# Designing a nanobody against a Bacteroides Rhs protein

The target is the type IV secretion protein Rhs from Bacteroides, possibly a single domain of it.

Target sequence: MKTLKNLFSIFCFLLATNIAFTSCSSKEEVEEISDYATQVQGVYTGKLYVDNTVIEDPYYITIARISSTVVTVAAEFYDDGMENYNVEYSNGQYYLRSDTSSGITITINGKNITINFLNNAGTMTSFYGKKD

Starting nanobody, numbered sequentially along the chain: QVKLEESGGGLVQAGGSLRLSCAASGRTDSIYIMGWFRQTPGKERELVAAIRWSGGSTHYADSVKGRFTISRDNAKSTVYLQMNSLKPEDTAVYYCAALDLRSPTWYWGPGTQVTVSS

Structure prediction before any mutation:
């Protein structure tokens, strides 16, 4: 996935945004809700597609917590094996965001994850999976 | 499952060099990625460098690119961080970390202090 690597090499990491912790002392339920990383962490099993054709089944991706709003997504389709993302919550869904204009979209609704990006050949790669 | 033990931290003058080592033991046959994070007081841990256990591709934070080099010795289950041209801003506790794809958590070492004096 050379195109994915080129798109992701700009960002990486980084700095956990822990703003949710700073207002914390009296809001136990708010801190539990704002620990988005815990809500999305897990192993997801599903199918990998290129232009609506299944190319691998089963396929696995792993989401591992770094902080309350930062996770690692690990999968073989990353050139470096992983990328780090900020976790945001809006309208009943989680979104994993980075600083890059990579074109990757990662959304989580309940136990279901959808990942879309353009591969090295310029075709749409999609992962649809479910948290184990 | 995986135990990590760092060594090599200490005090060094700005512009100097330091080499960190991290030995992994226990269930090391399923490690996917190893790397180094660092943390200063009042801030979250940040990734410094990572290396894919198979294939050896590397990843660096922008702030350390060109100065730090991560490497591995798979036979010894050990990862190294060569830190050159150190700056006071590199002062932190450095944590070795390992990721197994099927256990969705980072395993952390106890950390080693690196202090860069001006």

Every structure and outcome here is computed, and no binding has been measured.

## Round 1

What does T58Y/H59L do in CDR2? Predicted binding is much weaker, and no reliable complex forms in the model. The binder's Thr58 only grazes target Asp80, whereas His59 rests against it and forms a hydrogen bond. Leucine cannot make that bond, a plausible cause, though the two substitutions are not separated.

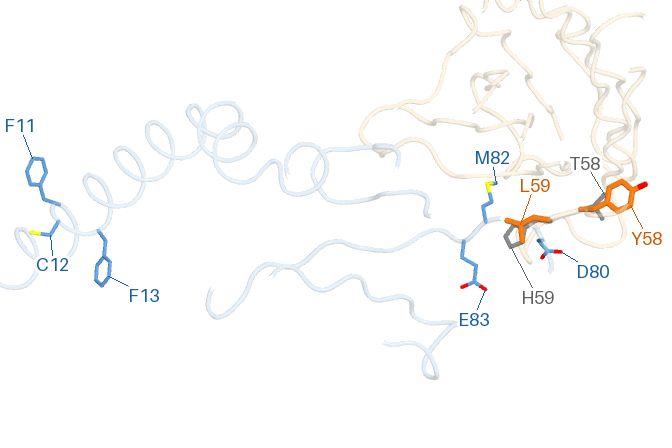
T58Y/H59L near target Asp80 and Met82, with old side chains gray, new ones orange and target residues blue. Each close-up shows one of several predicted models, with close polar atoms joined by dashes; some don't hold up in repeat predictions, and the text doesn't count them.

## Round 2

How does Y32P fare in CDR1? The modelled interface deteriorates sharply, leaving no dependable pose. The binder's Tyr32 lies against target Ala74, Glu76 and Gly81 and hydrogen-bonds to the backbone of Ala75 and Gly81. Proline offers neither the aromatic ring nor the hydroxyl.

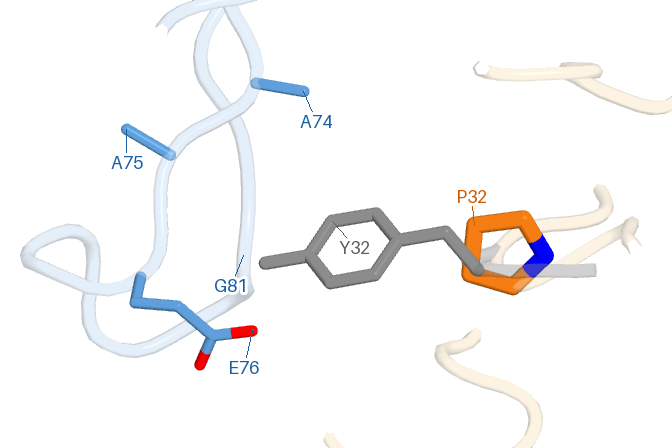
Y32P with target Ala74, Ala75, Glu76 and Gly81.

## Round 3

What about L101Y/R102Y in CDR3? The pair is expected to hurt. The binder's Leu101 contacts target Ala74 and makes a backbone hydrogen bond to Thr62, while its Arg102 leans on target Tyr60. The tyrosines lose these contacts and merely brush the surface. A new backbone bond from binder Pro104 to target Gln41 apparently fails to compensate.

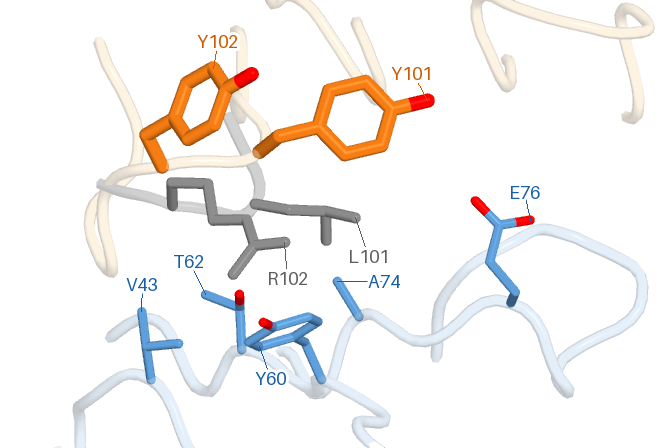
L101Y/R102Y with target Val43, Tyr60, Thr62, Ala74 and Glu76.

## Round 4

And R52Q/L101Y? Predicted binding is far weaker, with no credible pose. In CDR2, Arg52 forms a salt bridge with target Glu76 and touches Gly81. Neutral glutamine cannot keep that bridge, but the binder also loses Leu101, so the blame may be shared.

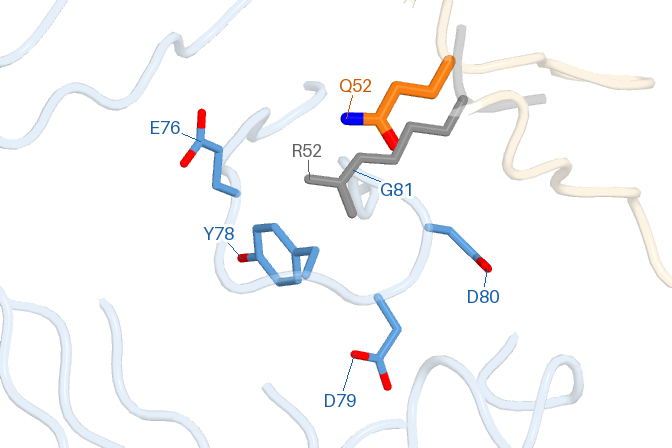
R52Q with target Glu76, Asp80 and Gly81.

## Round 5

Does T58M matter? Predicted binding is essentially unchanged, and the starting design remains the incumbent, the best so far. Methionine, like threonine, only skims target Asp80, suggesting that this position contributes little.

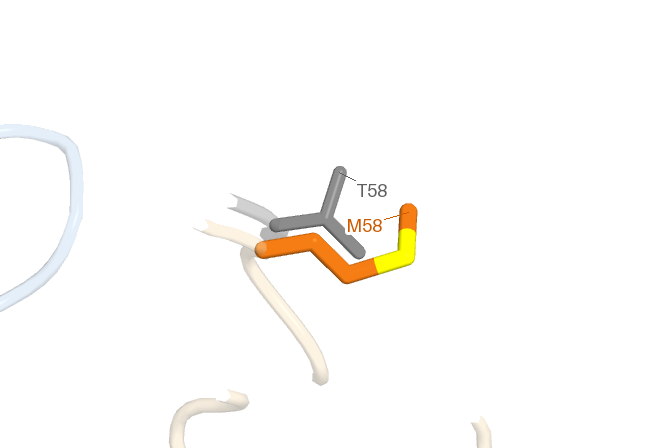
T58M, with no target residue near enough to draw.

## Round 6

What comes of Y32I? It is expected to hurt badly, and the model cannot place the binder with confidence. Isoleucine is hydrophobic, but lacks tyrosine's flat ring and its hydrogen bonding to the target backbone. Hydrophobicity alone seems insufficient here.

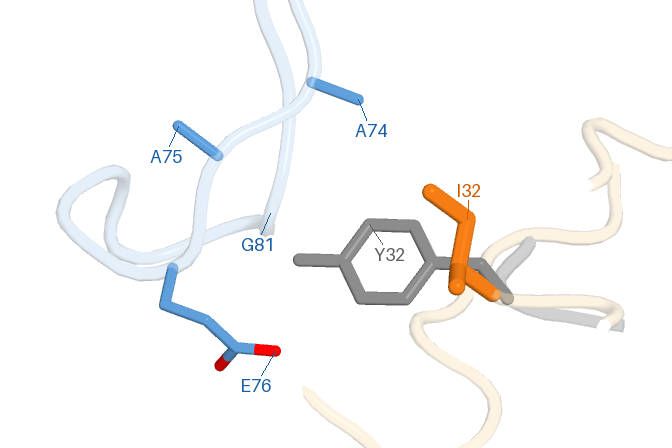
Y32I with target Ala74, Ala75, Glu76 and Gly81.

## Round 7

How does S57H/P104Q compare? The modelled interface deteriorates so much that no trustworthy pose remains. Ser57 in CDR2 sits at the fringe, near target Asp79 and Asp80, while Pro104 in CDR3 nestles against target Gly42 and Val43. Glutamine may be too long for that spot, although histidine could also contribute.

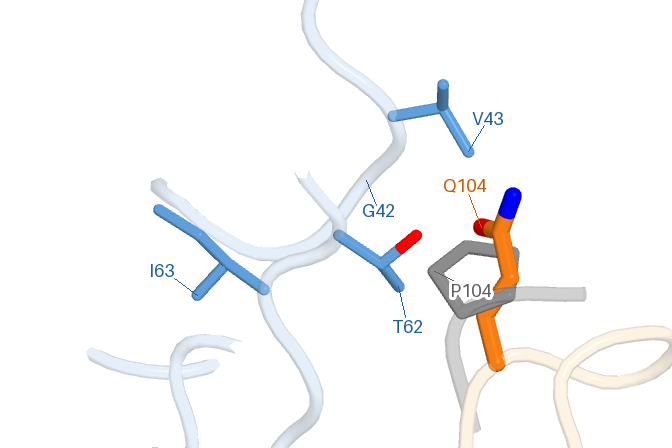
P104Q with target Gly42, Val43, Thr62 and Ile63.

## Round 8

What happens with W106H in CDR3? Predicted binding becomes much weaker, without a settled pose. The binder's Trp106 covers target Ala64, Thr72 and Met82 and hydrogen-bonds to Thr72. Histidine can also hydrogen-bond, but its smaller, more polar ring probably cannot cover this largely nonpolar patch.

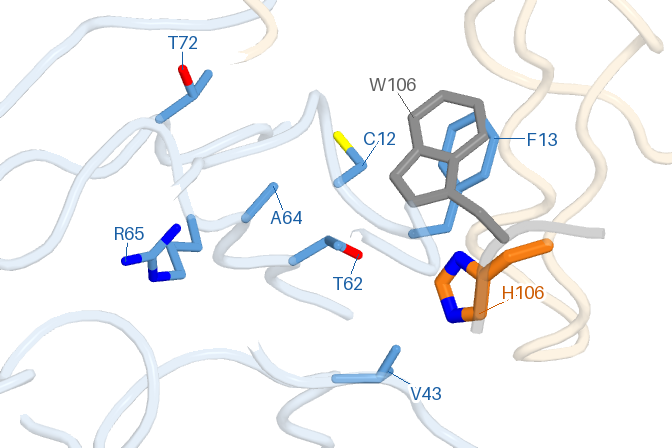
W106H with target Ala64, Arg65 and Thr72.

## Round 9

Where does P104Y lead? The modelled interface deteriorates severely and yields no reliable pose. Proline fits close to the target strand at Gly42 and Val43, and a bulky ring likely finds no room there.

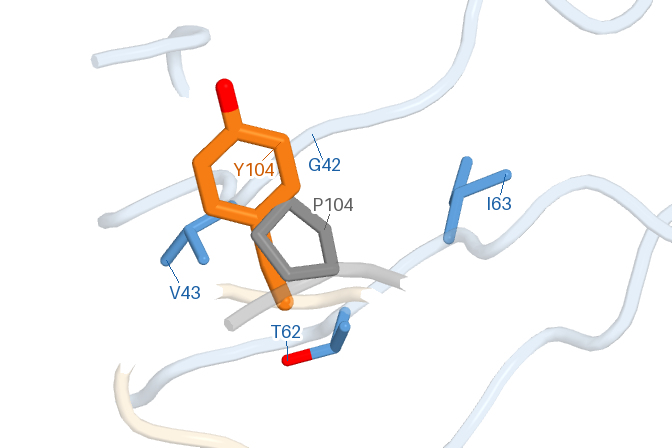
P104Y with target Gly42, Val43, Thr62 and Ile63.

## Round 10

What is the effect of R52K/G55D in CDR2? Predicted binding is stronger, and this design becomes the incumbent. The binder's Lys52 keeps arginine's salt bridge to target Glu76 and its contact with Gly81. Position 55 makes no lasting target contact before or after. The contacts do not explain the gain, and neither substitution can be credited alone.

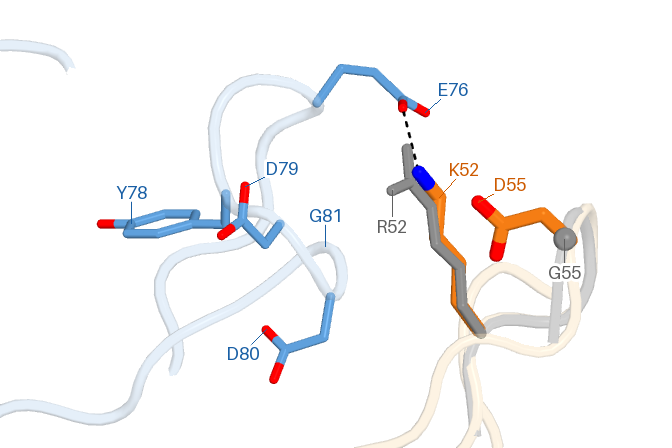
R52K/G55D with target Glu76, Asp79, Asp80 and Gly81.

## Round 11

With Lys52 and Asp55 in place, how does Y32R do? It is expected to hurt greatly, and the pose becomes uncertain. Arginine might in principle pair with target Glu76, but charge seems a poor replacement for tyrosine's fit against target Ala74 and its bond to the Gly81 backbone.

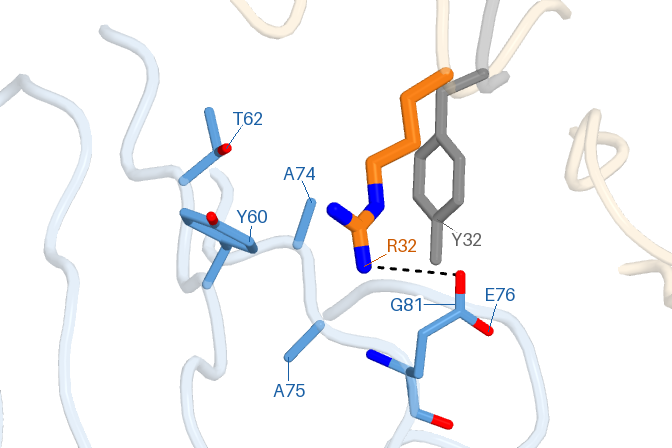
Y32R with target Ala74, Ala75, Glu76 and Gly81.

## Round 12

What follows from K52N/L99R? Predicted binding is far weaker, with no convincing complex. Asparagine gives up the salt bridge to target Glu76. In CDR3, arginine puts a long, charged side chain where Leu99 lightly touches target Ala64, Thr72 and Ala74. Either could be responsible.

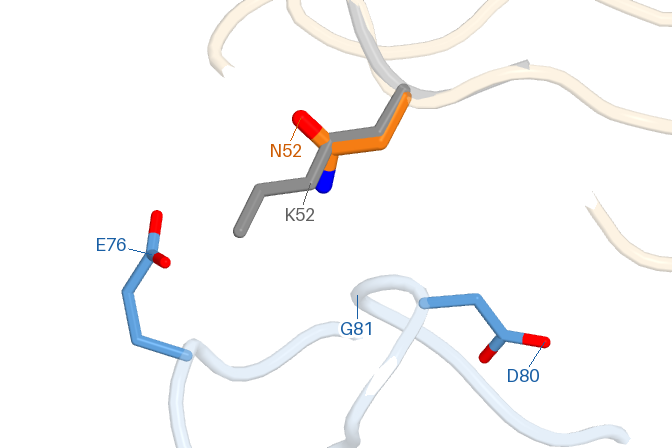
K52N laid onto the earlier design's pose, with target Glu76, Asp80 and Gly81.

## Round 13

How about W106Q? The modelled interface deteriorates drastically, and no pose holds up. Like histidine, glutamine can hydrogen-bond but lacks tryptophan's broad face. Both results suggest that covering target Ala64, Thr72 and Met82 matters.

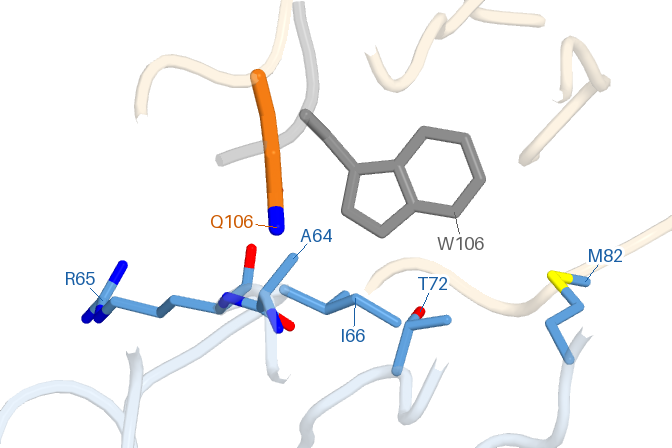
W106Q laid onto the earlier design's pose, with target Ala64, Thr72 and Met82.

## Round 14

What does A50Y bring to CDR2? The modelled interface improves, and the substitution joins the incumbent. The binder's Ala50 touches only target Met82. Tyrosine lies against both Asp80 and Met82 and hydrogen-bonds to their backbone. That added reach seems to outweigh the loss of contact between binder Tyr32 and target Glu76, and between binder His59 and target Met82.

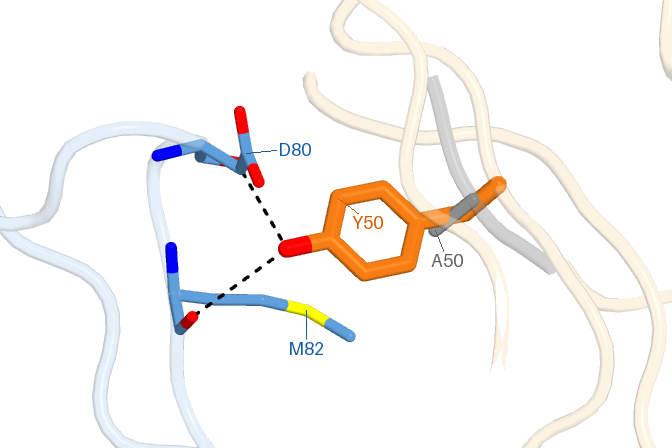
A50Y with target Asp80 and Met82.

## Round 15

What if the incumbent takes Y50F/K52M? Predicted binding is much weaker. The binder's Phe50 still contacts target Asp80 and Met82, and its Met52 still touches target Gly81, but the hydrogen bonds and the Glu76 salt bridge are gone. Binder Leu101 and Pro104 also lose contact with target Thr62. Similar shapes apparently cannot replace the polar groups, though their separate contributions are unknown.

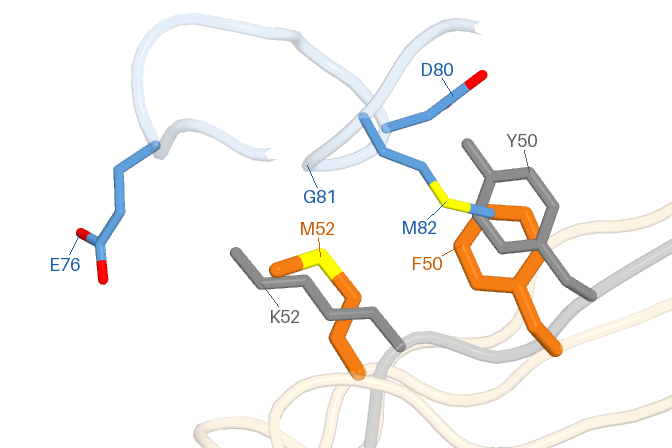
Y50F/K52M with target Glu76, Asp80, Gly81 and Met82.

## Round 16

How does P104A turn out? It is expected to help, and is carried forward. Alanine keeps the contact with target Gly42, gives up Val43 and Thr62, and makes a backbone hydrogen bond to Gln41. The binder's Thr105 now also bonds to Gln41, while its Tyr50 no longer presses against target Asp80. A small residue may let CDR3 settle against the strand, as glutamine and tyrosine apparently could not.

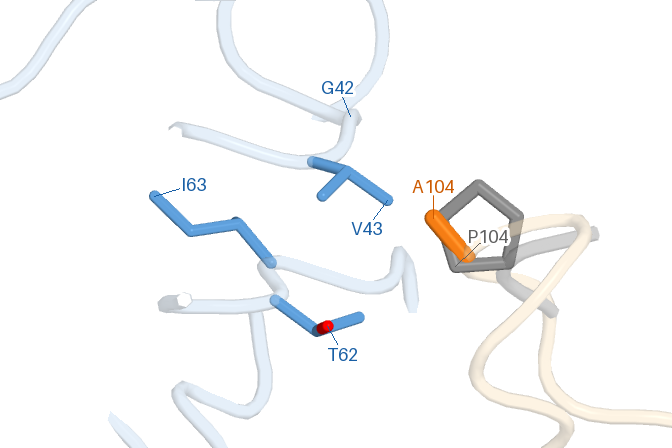
P104A with target Gly42, Val43, Thr62 and Ile63.

## Round 17

What does Y32H/A104V give? The modelled interface deteriorates steeply, leaving no reliable pose. Histidine may be too short to reproduce Tyr32's bond to the target Gly81 backbone, and branched valine may crowd target Gln41 and Gly42. The pairing leaves open which matters more.

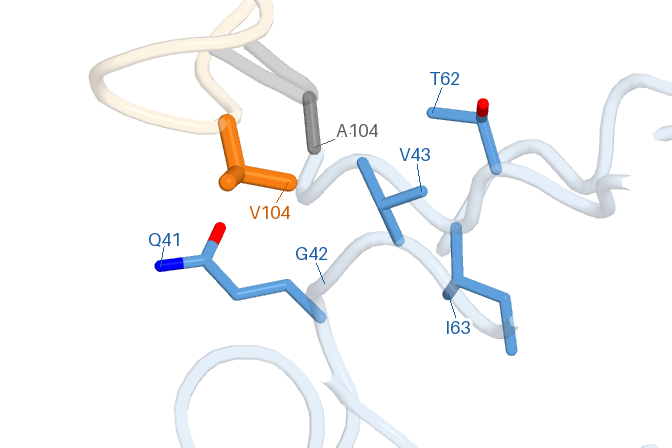
A104V with target Gln41, Gly42, Val43 and Thr62.

## The best design

The round 16 design, carrying A50Y/R52K/G55D/P104A, is the best overall. Its modelled interface is confident, and its predicted binding is much stronger than at the start.

Final sequence: QVKLEESGGGLVQAGGSLRLSCAASGRTDSIYIMGWFRQTPGKERELVAYIKWSDGSTHYADSVKGRFTISRDNAKSTVYLQMNSLKPEDTAVYYCAALDLRSATWYWGPGTQVTVSS

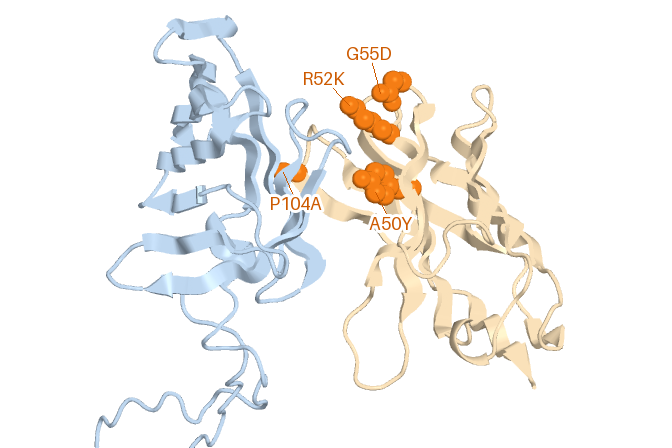
The final complex, with the target pale blue, the binder pale orange and side chains that differ from the start as orange spheres.

## What this target wants

Around the target's stretch from Ala74 to Met82, the predictions favor tyrosine at binder positions 32 and 50, each combining a packed ring with hydrogen bonding to the target backbone. They favor a positive charge at binder position 52, facing target Glu76, although every substitution there came with another. The binder's His59 holds target Asp80.

On the target's strands, the predictions favor tryptophan at binder position 106, over Ala64, Thr72 and Met82, and a small residue at 104, where alanine and its neighbor Thr105 bond to target Gln41. Binder Leu101 rests on target Thr62, while Ile33 and the framework's Leu47 and Phe37 add nonpolar contact with target Met82 and Ile66.

The predictions weigh against replacing Tyr32, shrinking Trp106 or putting bulk at 104 and, on the evidence of paired substitutions, against neutralizing position 52 or placing tyrosines at both 101 and 102.